# Mutating a nanobody against a BrnT family toxin

Our target is a BrnT family toxin from Betaproteobacteria.

Target sequence: MSSLFDFGWDEHKARTNLSKHGVSFQLATSVFRDSLSMTIFDDKHSEHETRWVTLGRAENGQLLVVVHTTEEISATELHIRIISARRADRDEARNYEEVPR

Starting nanobody, numbered sequentially rather than by an antibody scheme: QVQLQESGGGLVQAGGSLRLSCAASEHTSSIQTLGWFRQAPGKEREFVAAIIRVDGSTYYADSVKGRFTISRDNAKRTQYLQMSSLKPEDTAVYYCAASLNIFLLDRPEAYVYWGQGTQVTVSS

Predicted starting complex, target first:
């Protein structure tokens, strides 16, 4: 059984994110196909909605940090709303590389 | 380094029940998903069930829905797979596993820690 993803975002935030970080939300969607990604619950921003931070490798080979929500549509399909995306810093890249494979 | 150890396997008659346990050797906040997989001889390892640590959401393969229940006990660093209405087709080695993300839950490659497996045999 494979997970299916449906992506969405606020277009104004997408434009601002691209200007500020040089990362399109379109590219950021590819992080969710990285089976080795690392996800952390964002409890600071989850009082009114569940937010996550996912560190993963995008299809162009960059490591990205993506802030997003999830909502289950069905047993096999998730809706993912992207809030922000940026390149990983040096410490984040090290954390990703140190996970046993 | 996290080590996972399954227990609770054995021989059971069809229609019966078993509870599998999986204990983790140490606490780590980086684990986000706990899962169970199974493998029958000559077949690929298949997804059975998963539970997301933070919100407790559960997911099941279609073949076990309504019969199996995954749960966890945070205080004991232990997860459980309650298996009911067992069928001969459920005969397999059952593995517990842990992932650092909440995606691709049915993919073995998404899981970075694995137990050694426990045999479940369901006789007719």

All the structures and binding outcomes we discuss are computed, and none has been measured.

## 1. Leu100His

We begin with Leu100His in CDR3, and predicted affinity stays about level. Like leucine, histidine lies against the target's Met38 and Val99 and makes a backbone-to-backbone hydrogen bond with its Thr39. That bond needs no particular side chain, which may help explain the tolerance. The starting design remains our reference, the design to beat.

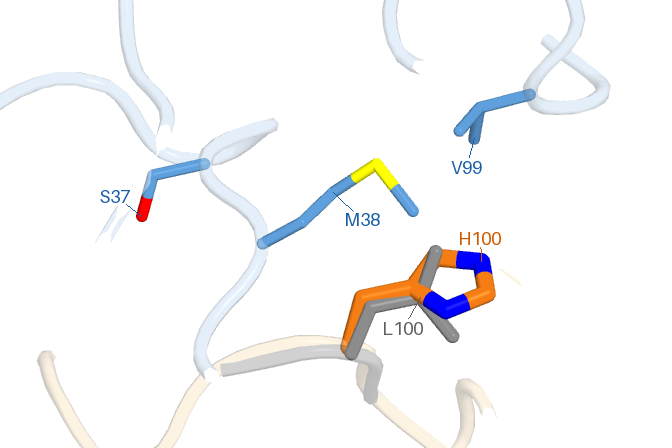
Leu100His beside target Ser37, Met38 and Val99, with the old side chain gray, the new one orange and target residues blue. The close-ups each come from a single predicted structure, whose polar contacts are dashed; the text goes by what most predictions agree on, which may be fewer bonds.

## 2. Ser57Arg

With Ser57Arg in CDR2, predicted affinity rises. Serine has no steady contact with the target, whereas the long, positive arginine reaches its Glu72 and forms a salt bridge. The nanobody's Tyr59 gains a hydrogen bond to the same glutamate, so the benefit probably comes from engaging that acid. This becomes the reference.

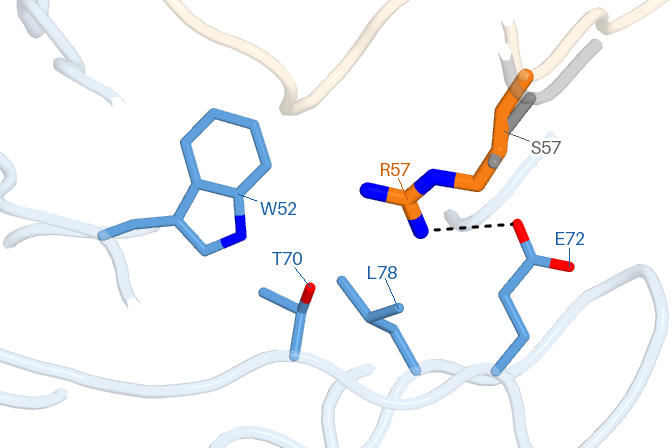
Ser57Arg with target Trp52, Thr70, Glu72 and Leu78.

## 3. Arg57Glu/Asn101Asp/Val112Phe

Arg57Glu/Asn101Asp/Val112Phe scores far below the reference and is dropped. The complex has no reliable predicted arrangement, so we can only reason from the old contacts. Glutamate would put a negative charge beside the target's Glu72. Aspartate lacks the donor group of Asn101, which hydrogen-bonds to target Ser35 and Ser37, and phenylalanine adds bulk by target Val99. Any of these could contribute.

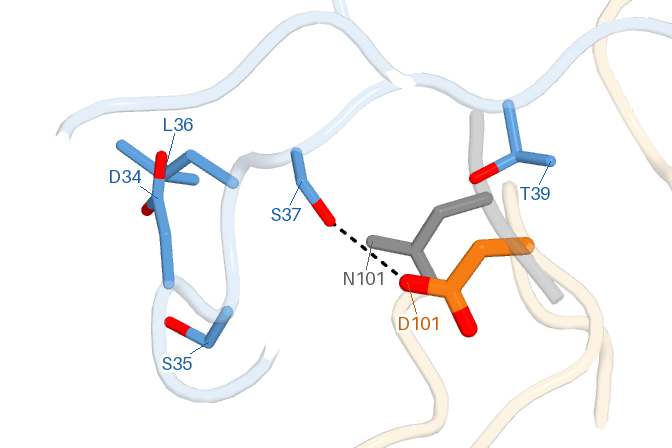
Asn101Asp with target Asp34, Ser35, Leu36, Ser37 and Thr39.

## 4. Arg57Gln/Leu100Gln/Glu109Thr

The modelled interaction gets much weaker with Arg57Gln/Leu100Gln/Glu109Thr, so we keep the reference. Gln57 still hydrogen-bonds to the target's Glu72, but the salt bridge goes, as does the bond from the nanobody's Tyr59. In CDR3, Gln100 keeps leucine's contacts and Thr109 gains a backbone hydrogen bond to target Ser35. The lost charge pair is a plausible cause, though it is not isolated.

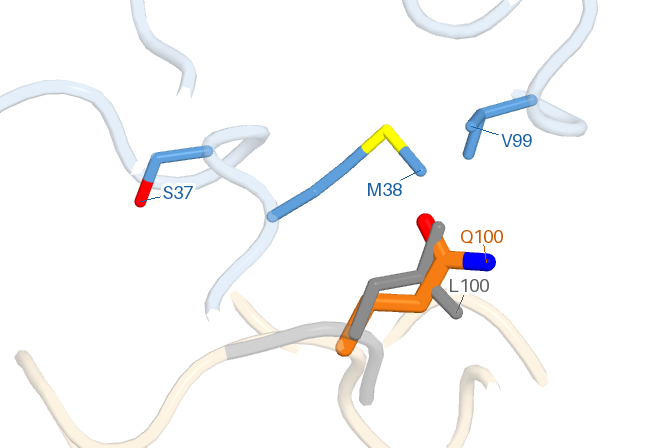
Leu100Gln with target Ser37, Met38 and Val99.

## 5. Val54Ala/Ala110Asn/Val112Leu

Val54Ala/Ala110Asn/Val112Leu is predicted to improve binding. In CDR2, valine touches the target's Phe41, while the smaller alanine meets both Phe41 and Trp52, perhaps by letting the loop settle closer. In CDR3, Asn110 rests on target Ser35, which alanine only grazes, and Leu112 trades target Val99 for Leu36. The nanobody's Tyr113 also gains a hydrogen bond to the backbone of target Pro100, although Asn101 loses its bond to target Ser35. We cannot divide the credit, and all three mutations enter the reference.

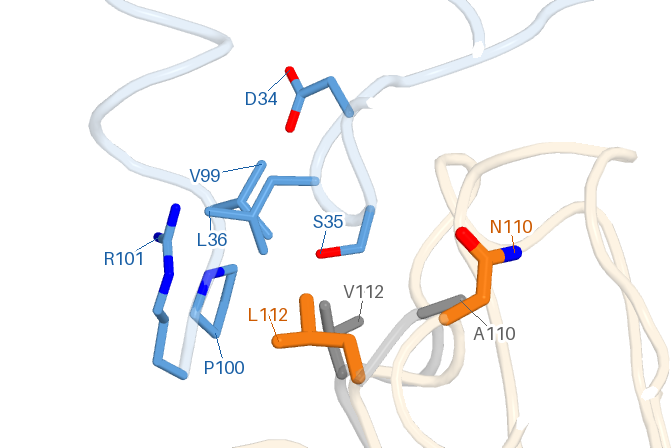
Val112Leu and Ala110Asn near target Ser35, Leu36, Val99 and Pro100.

## 6. Ala54Arg/Arg57His/Phe103Tyr

Predicted affinity falls sharply with Ala54Arg/Arg57His/Phe103Tyr, and we discard it. Arg54 finds a salt bridge with the target's Asp43, but His57 lets go of its Glu72. In CDR3, Phe103 sits among target Phe5, Phe32, His68, Leu78 and Ile80. Tyrosine loses the last three, instead touching target Thr54 and hydrogen-bonding to Ser37. Its hydroxyl may draw the ring out of a largely hydrophobic pocket.

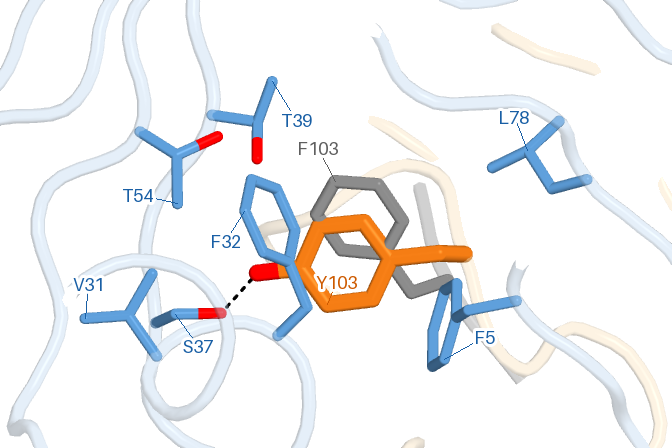
Phe103Tyr among target Phe5, Phe32, Ser37, Thr54 and Leu78.

## 7. Leu100Thr/Leu104Ser/Tyr113Ile

Leu100Thr/Leu104Ser/Tyr113Ile, all in CDR3, scores about the same as the reference, which stays. Thr100 keeps leucine's contacts and adds a hydrogen bond to the backbone of target Ser37. Ser104 gives up most of the contact with target Ser3 and Phe5, and Ile113 touches target Pro100 without tyrosine's hydrogen bond. Either these positions are forgiving, or gains and losses cancel.

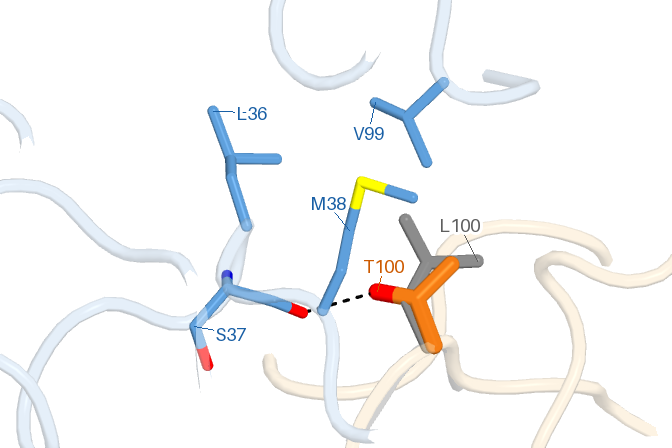
Leu100Thr with target Leu36, Ser37, Met38 and Val99.

## 8. Asp55Thr

Asp55Thr in CDR2 makes the modelled interaction stronger. Aspartate lies against the target's Trp52, while threonine contacts both Trp52 and Phe41. An uncharged side chain with a methyl group probably suits this aromatic surface better than a carboxylate, which is costly to shield from water. We carry Thr55 forward in the new reference.

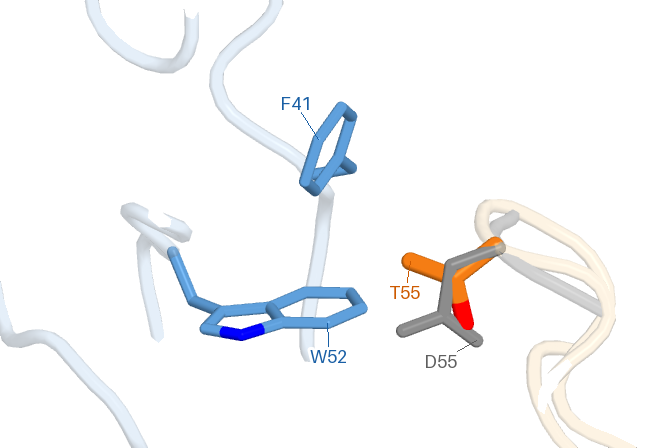
Asp55Thr beside target Phe41 and Trp52.

## 9. Glu109Asn

Glu109Asn leaves predicted affinity essentially unchanged, and we do not adopt it. Both side chains only brush the target's Ser35, so the charge at this CDR3 position seems to matter little.

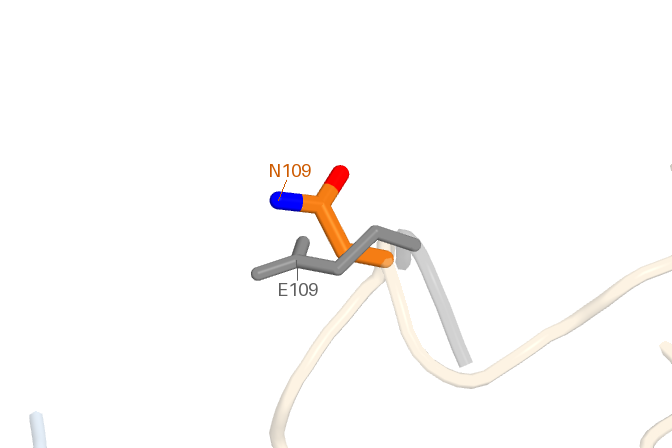
Glu109Asn, with no target residue near enough to be drawn.

## 10. Ser30Arg/Thr55Gly/Arg107Glu

Ser30Arg/Thr55Gly/Arg107Glu is predicted to impair binding, so the reference stands. In CDR1, Arg30 reaches the target's Asn95 and makes hydrogen bonds that serine does not. Gly55, however, has no side chain to cover target Phe41 and Trp52, and CDR3 position 107 hardly meets the target with either charge. The lost packing may outweigh the new bonds.

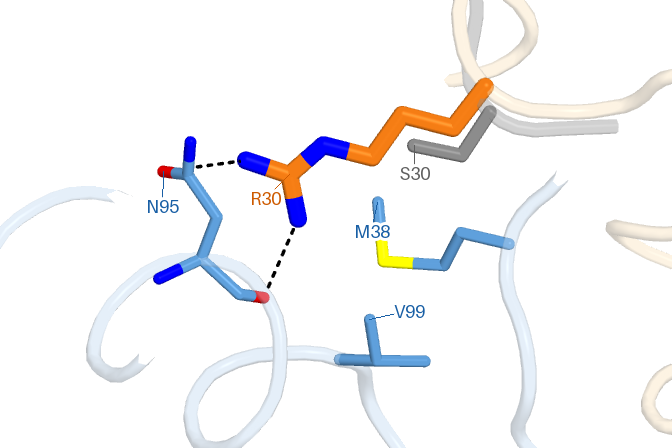
Ser30Arg with target Met38, Asn95 and Val99.

## 11. Phe103Leu

With Phe103Leu alone, predicted affinity falls, and we keep phenylalanine. Leucine still touches the target's Phe5 and Phe32 but loses His68, Leu78 and Ile80. New contacts elsewhere, with target Ser74, Ala75 and Thr76, do not make up the difference. Being hydrophobic is apparently not enough here: the pocket seems to need the size and flat shape of the ring.

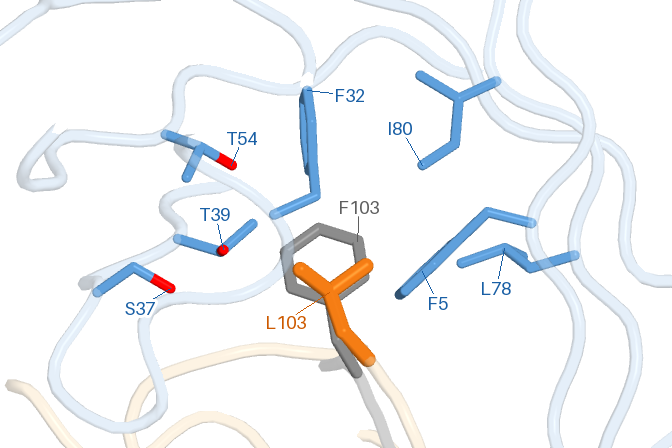
Phe103Leu among target Phe5, Phe32, Leu78 and Ile80.

## 12. Ile52Tyr/Asn101Gln/Ile102Tyr

Ile52Tyr/Asn101Gln/Ile102Tyr scores far below the reference and is set aside. No trustworthy placement of the nanobody emerges. In the reference, CDR2's Ile52 skims the target's Trp52, and CDR3's Ile102 presses on that tryptophan and on Thr39, so two tyrosines might crowd the spot. The longer Gln101 might also misplace the amide that bonds to target Ser37.

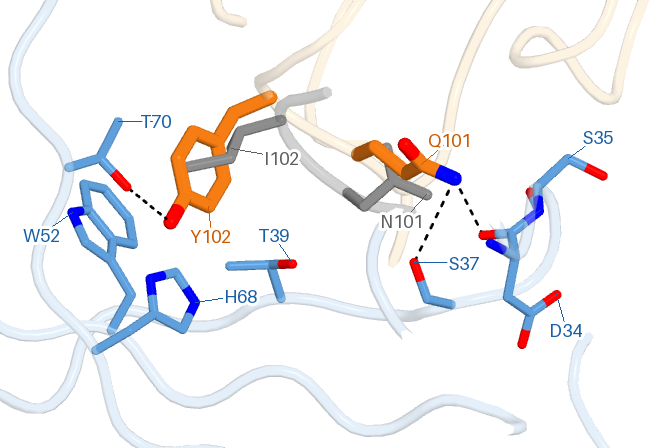
Ile102Tyr and Asn101Gln near target Ser37, Thr39, Trp52 and His68.

## 13. Ser30Leu

Ser30Leu makes no real difference to the modelled interaction, and the reference holds. Leucine, like serine, only grazes the target's Met38. A more hydrophobic side chain presumably offers little when it finds so little surface to cover.

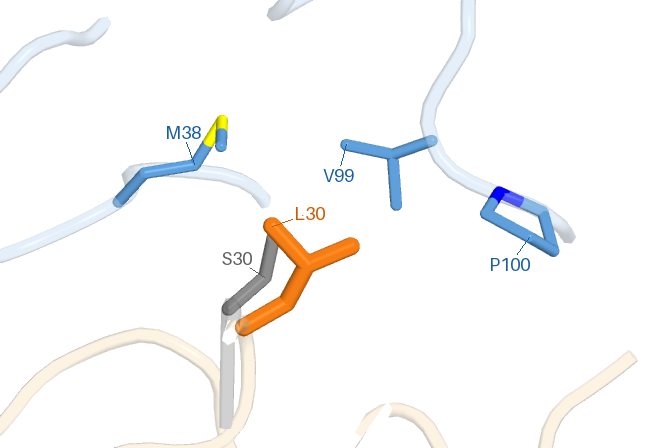
Ser30Leu with target Met38, Val99 and Pro100.

## 14. Arg107Glu/Asn110Ala/Leu112Val

The modelled interaction weakens with Arg107Glu/Asn110Ala/Leu112Val, and we leave it behind. Returning positions 110 and 112 to their smaller starting residues loosens the contact with the target's Ser35 and Leu36. That suggests the longer side chains are useful. But Glu107, which makes no steady contact, also appears in the lower-scoring trial 10, so the charge reversal may share the blame.

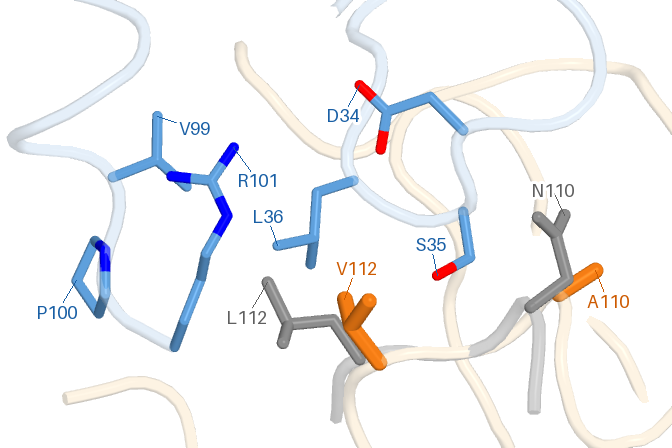
Leu112Val and Asn110Ala near target Ser35, Leu36, Val99 and Pro100.

## 15. Thr55Ile/Arg57Asn/Leu112Tyr

Thr55Ile/Arg57Asn/Leu112Tyr lowers predicted affinity and is not retained. Ile55 still covers the target's Phe41 and Trp52, and Tyr112 keeps target Leu36 while reaching Arg101. The visible loss is at position 57, where the short, neutral asparagine no longer engages target Glu72. The missing salt bridge is the likeliest explanation.

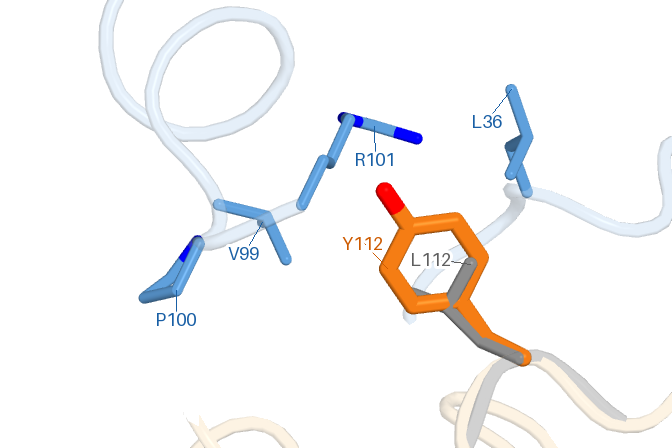
Leu112Tyr with target Leu36, Val99, Pro100 and Arg101.

## 16. Tyr59Asn/Leu100Ser/Asn101Asp

For Tyr59Asn/Leu100Ser/Asn101Asp, predicted affinity drops steeply, and the reference is unchanged. Asn59 loses tyrosine's packing and hydrogen bond with the target's Glu72. Ser100 gains a bond to the backbone of target Ser37 but no longer reaches Val99. Asp101 still bonds to the side chain of target Ser37 but loses its backbone, as we might expect when an amide donor is removed. These losses may add up.

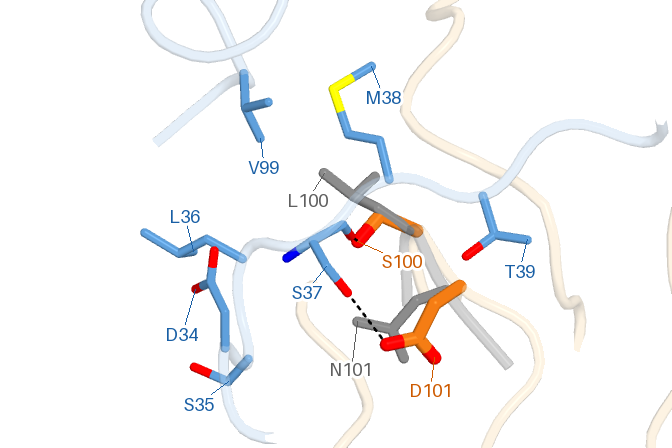
Leu100Ser and Asn101Asp near target Ser37, Met38, Thr39 and Val99.

## 17. Pro108Glu

Pro108Glu scores level with the reference, so proline stays. Neither residue has a steady contact with the target, and this part of CDR3 appears to tolerate both the added charge and the loss of proline's rigidity.

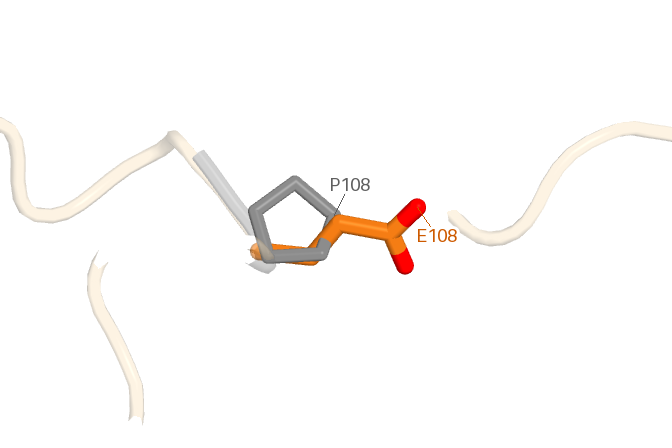
Pro108Glu, with no target residue within drawing range.

## 18. Gln32Tyr/Leu100Asp/Arg107Phe

Gln32Tyr/Leu100Asp/Arg107Phe is predicted to impair binding severely, and we pass over it. The binding geometry is too uncertain to read new contacts. Tyrosine replaces a CDR1 glutamine that hydrogen-bonds to the backbone of target Thr39, and aspartate would bring a charge against target Met38 and Val99. Both are plausible problems, while Phe107 replaces an arginine that scarcely meets the target.

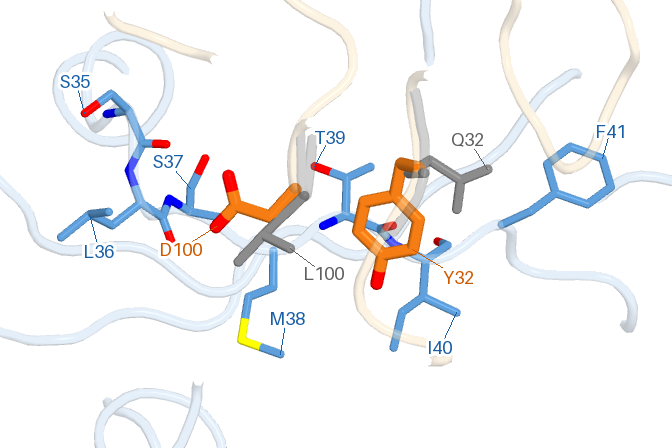
Leu100Asp and Gln32Tyr, laid onto the earlier design's pose, near target Ser37, Met38, Thr39 and Phe41.

## 19. Phe103Leu/Asp106Glu/Glu109Ala

With Phe103Leu/Asp106Glu/Glu109Ala, the modelled interaction gets far weaker, and we keep the reference. Leu103 again loses the target's His68, Leu78 and Ile80. In the same loop, Glu106 gains a contact with target Thr76, and Ala109 stays at the fringe of target Ser35. The contacts do not explain why the drop is larger than with Phe103Leu alone.

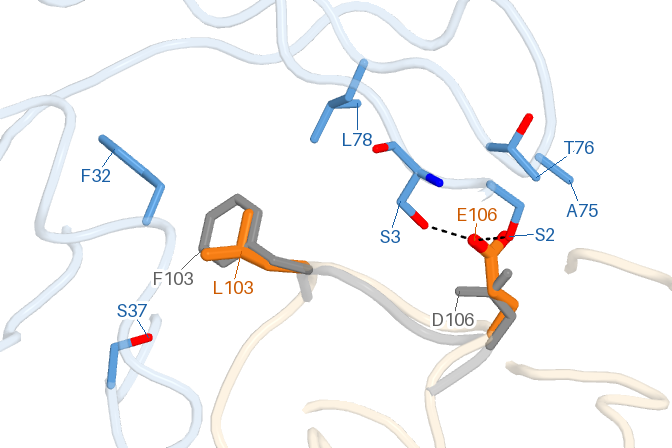
Phe103Leu and Asp106Glu near target Phe32, Ala75, Thr76 and Leu78.

## What this target wants from a binder

The best design overall comes from trial 8 and carries Val54Ala/Asp55Thr/Ser57Arg/Ala110Asn/Val112Leu. It scores far above the start, and its interface is predicted with confidence.

Final sequence: QVQLQESGGGLVQAGGSLRLSCAASEHTSSIQTLGWFRQAPGKEREFVAAIIRATGRTYYADSVKGRFTISRDNAKRTQYLQMSSLKPEDTAVYYCAASLNIFLLDRPENYLYWGQGTQVTVSS

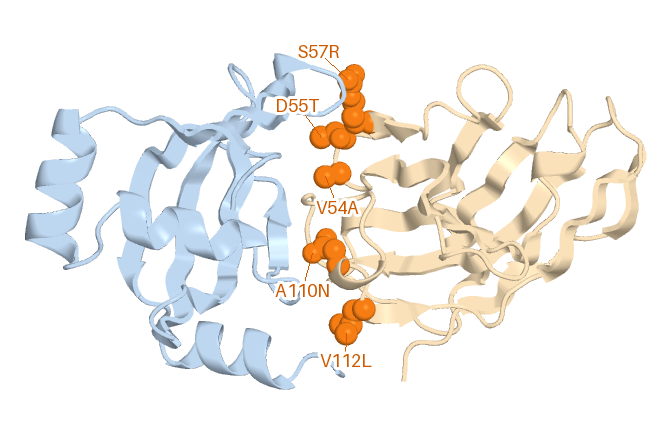
The final complex, with the target pale blue, the nanobody pale orange and side chains that differ from the start as orange spheres.

The predictions favor three features that single mutations support. Phenylalanine at nanobody position 103 fills the pocket formed by the target's Phe5, Phe32, His68, Leu78 and Ile80. Arginine at 57 pairs with target Glu72, with Tyr59 alongside. Threonine at 55 gives the target's Phe41 and Trp52 an uncharged surface to pack against.

Around these, the evidence comes mostly from combined mutations. The predictions favor keeping the nanobody's Gln32, Asn101 and Ile102 along target Ser37 and Thr39. Position 100 pairs its backbone with that threonine and accepts leucine or histidine, and apparently threonine, against target Met38 and Val99. Ala54, Asn110 and Leu112 help as a group. Nanobody positions 30, 108 and 109 are indifferent to the single changes tried.

The predictions argue against shrinking Phe103 and, less directly, against adding a hydroxyl to it, giving up the positive charge at 57, placing acids at 100 or 101, or crowding target Trp52 with large rings. In these models, a new contact at the edge does not make up for losing one of the central ones.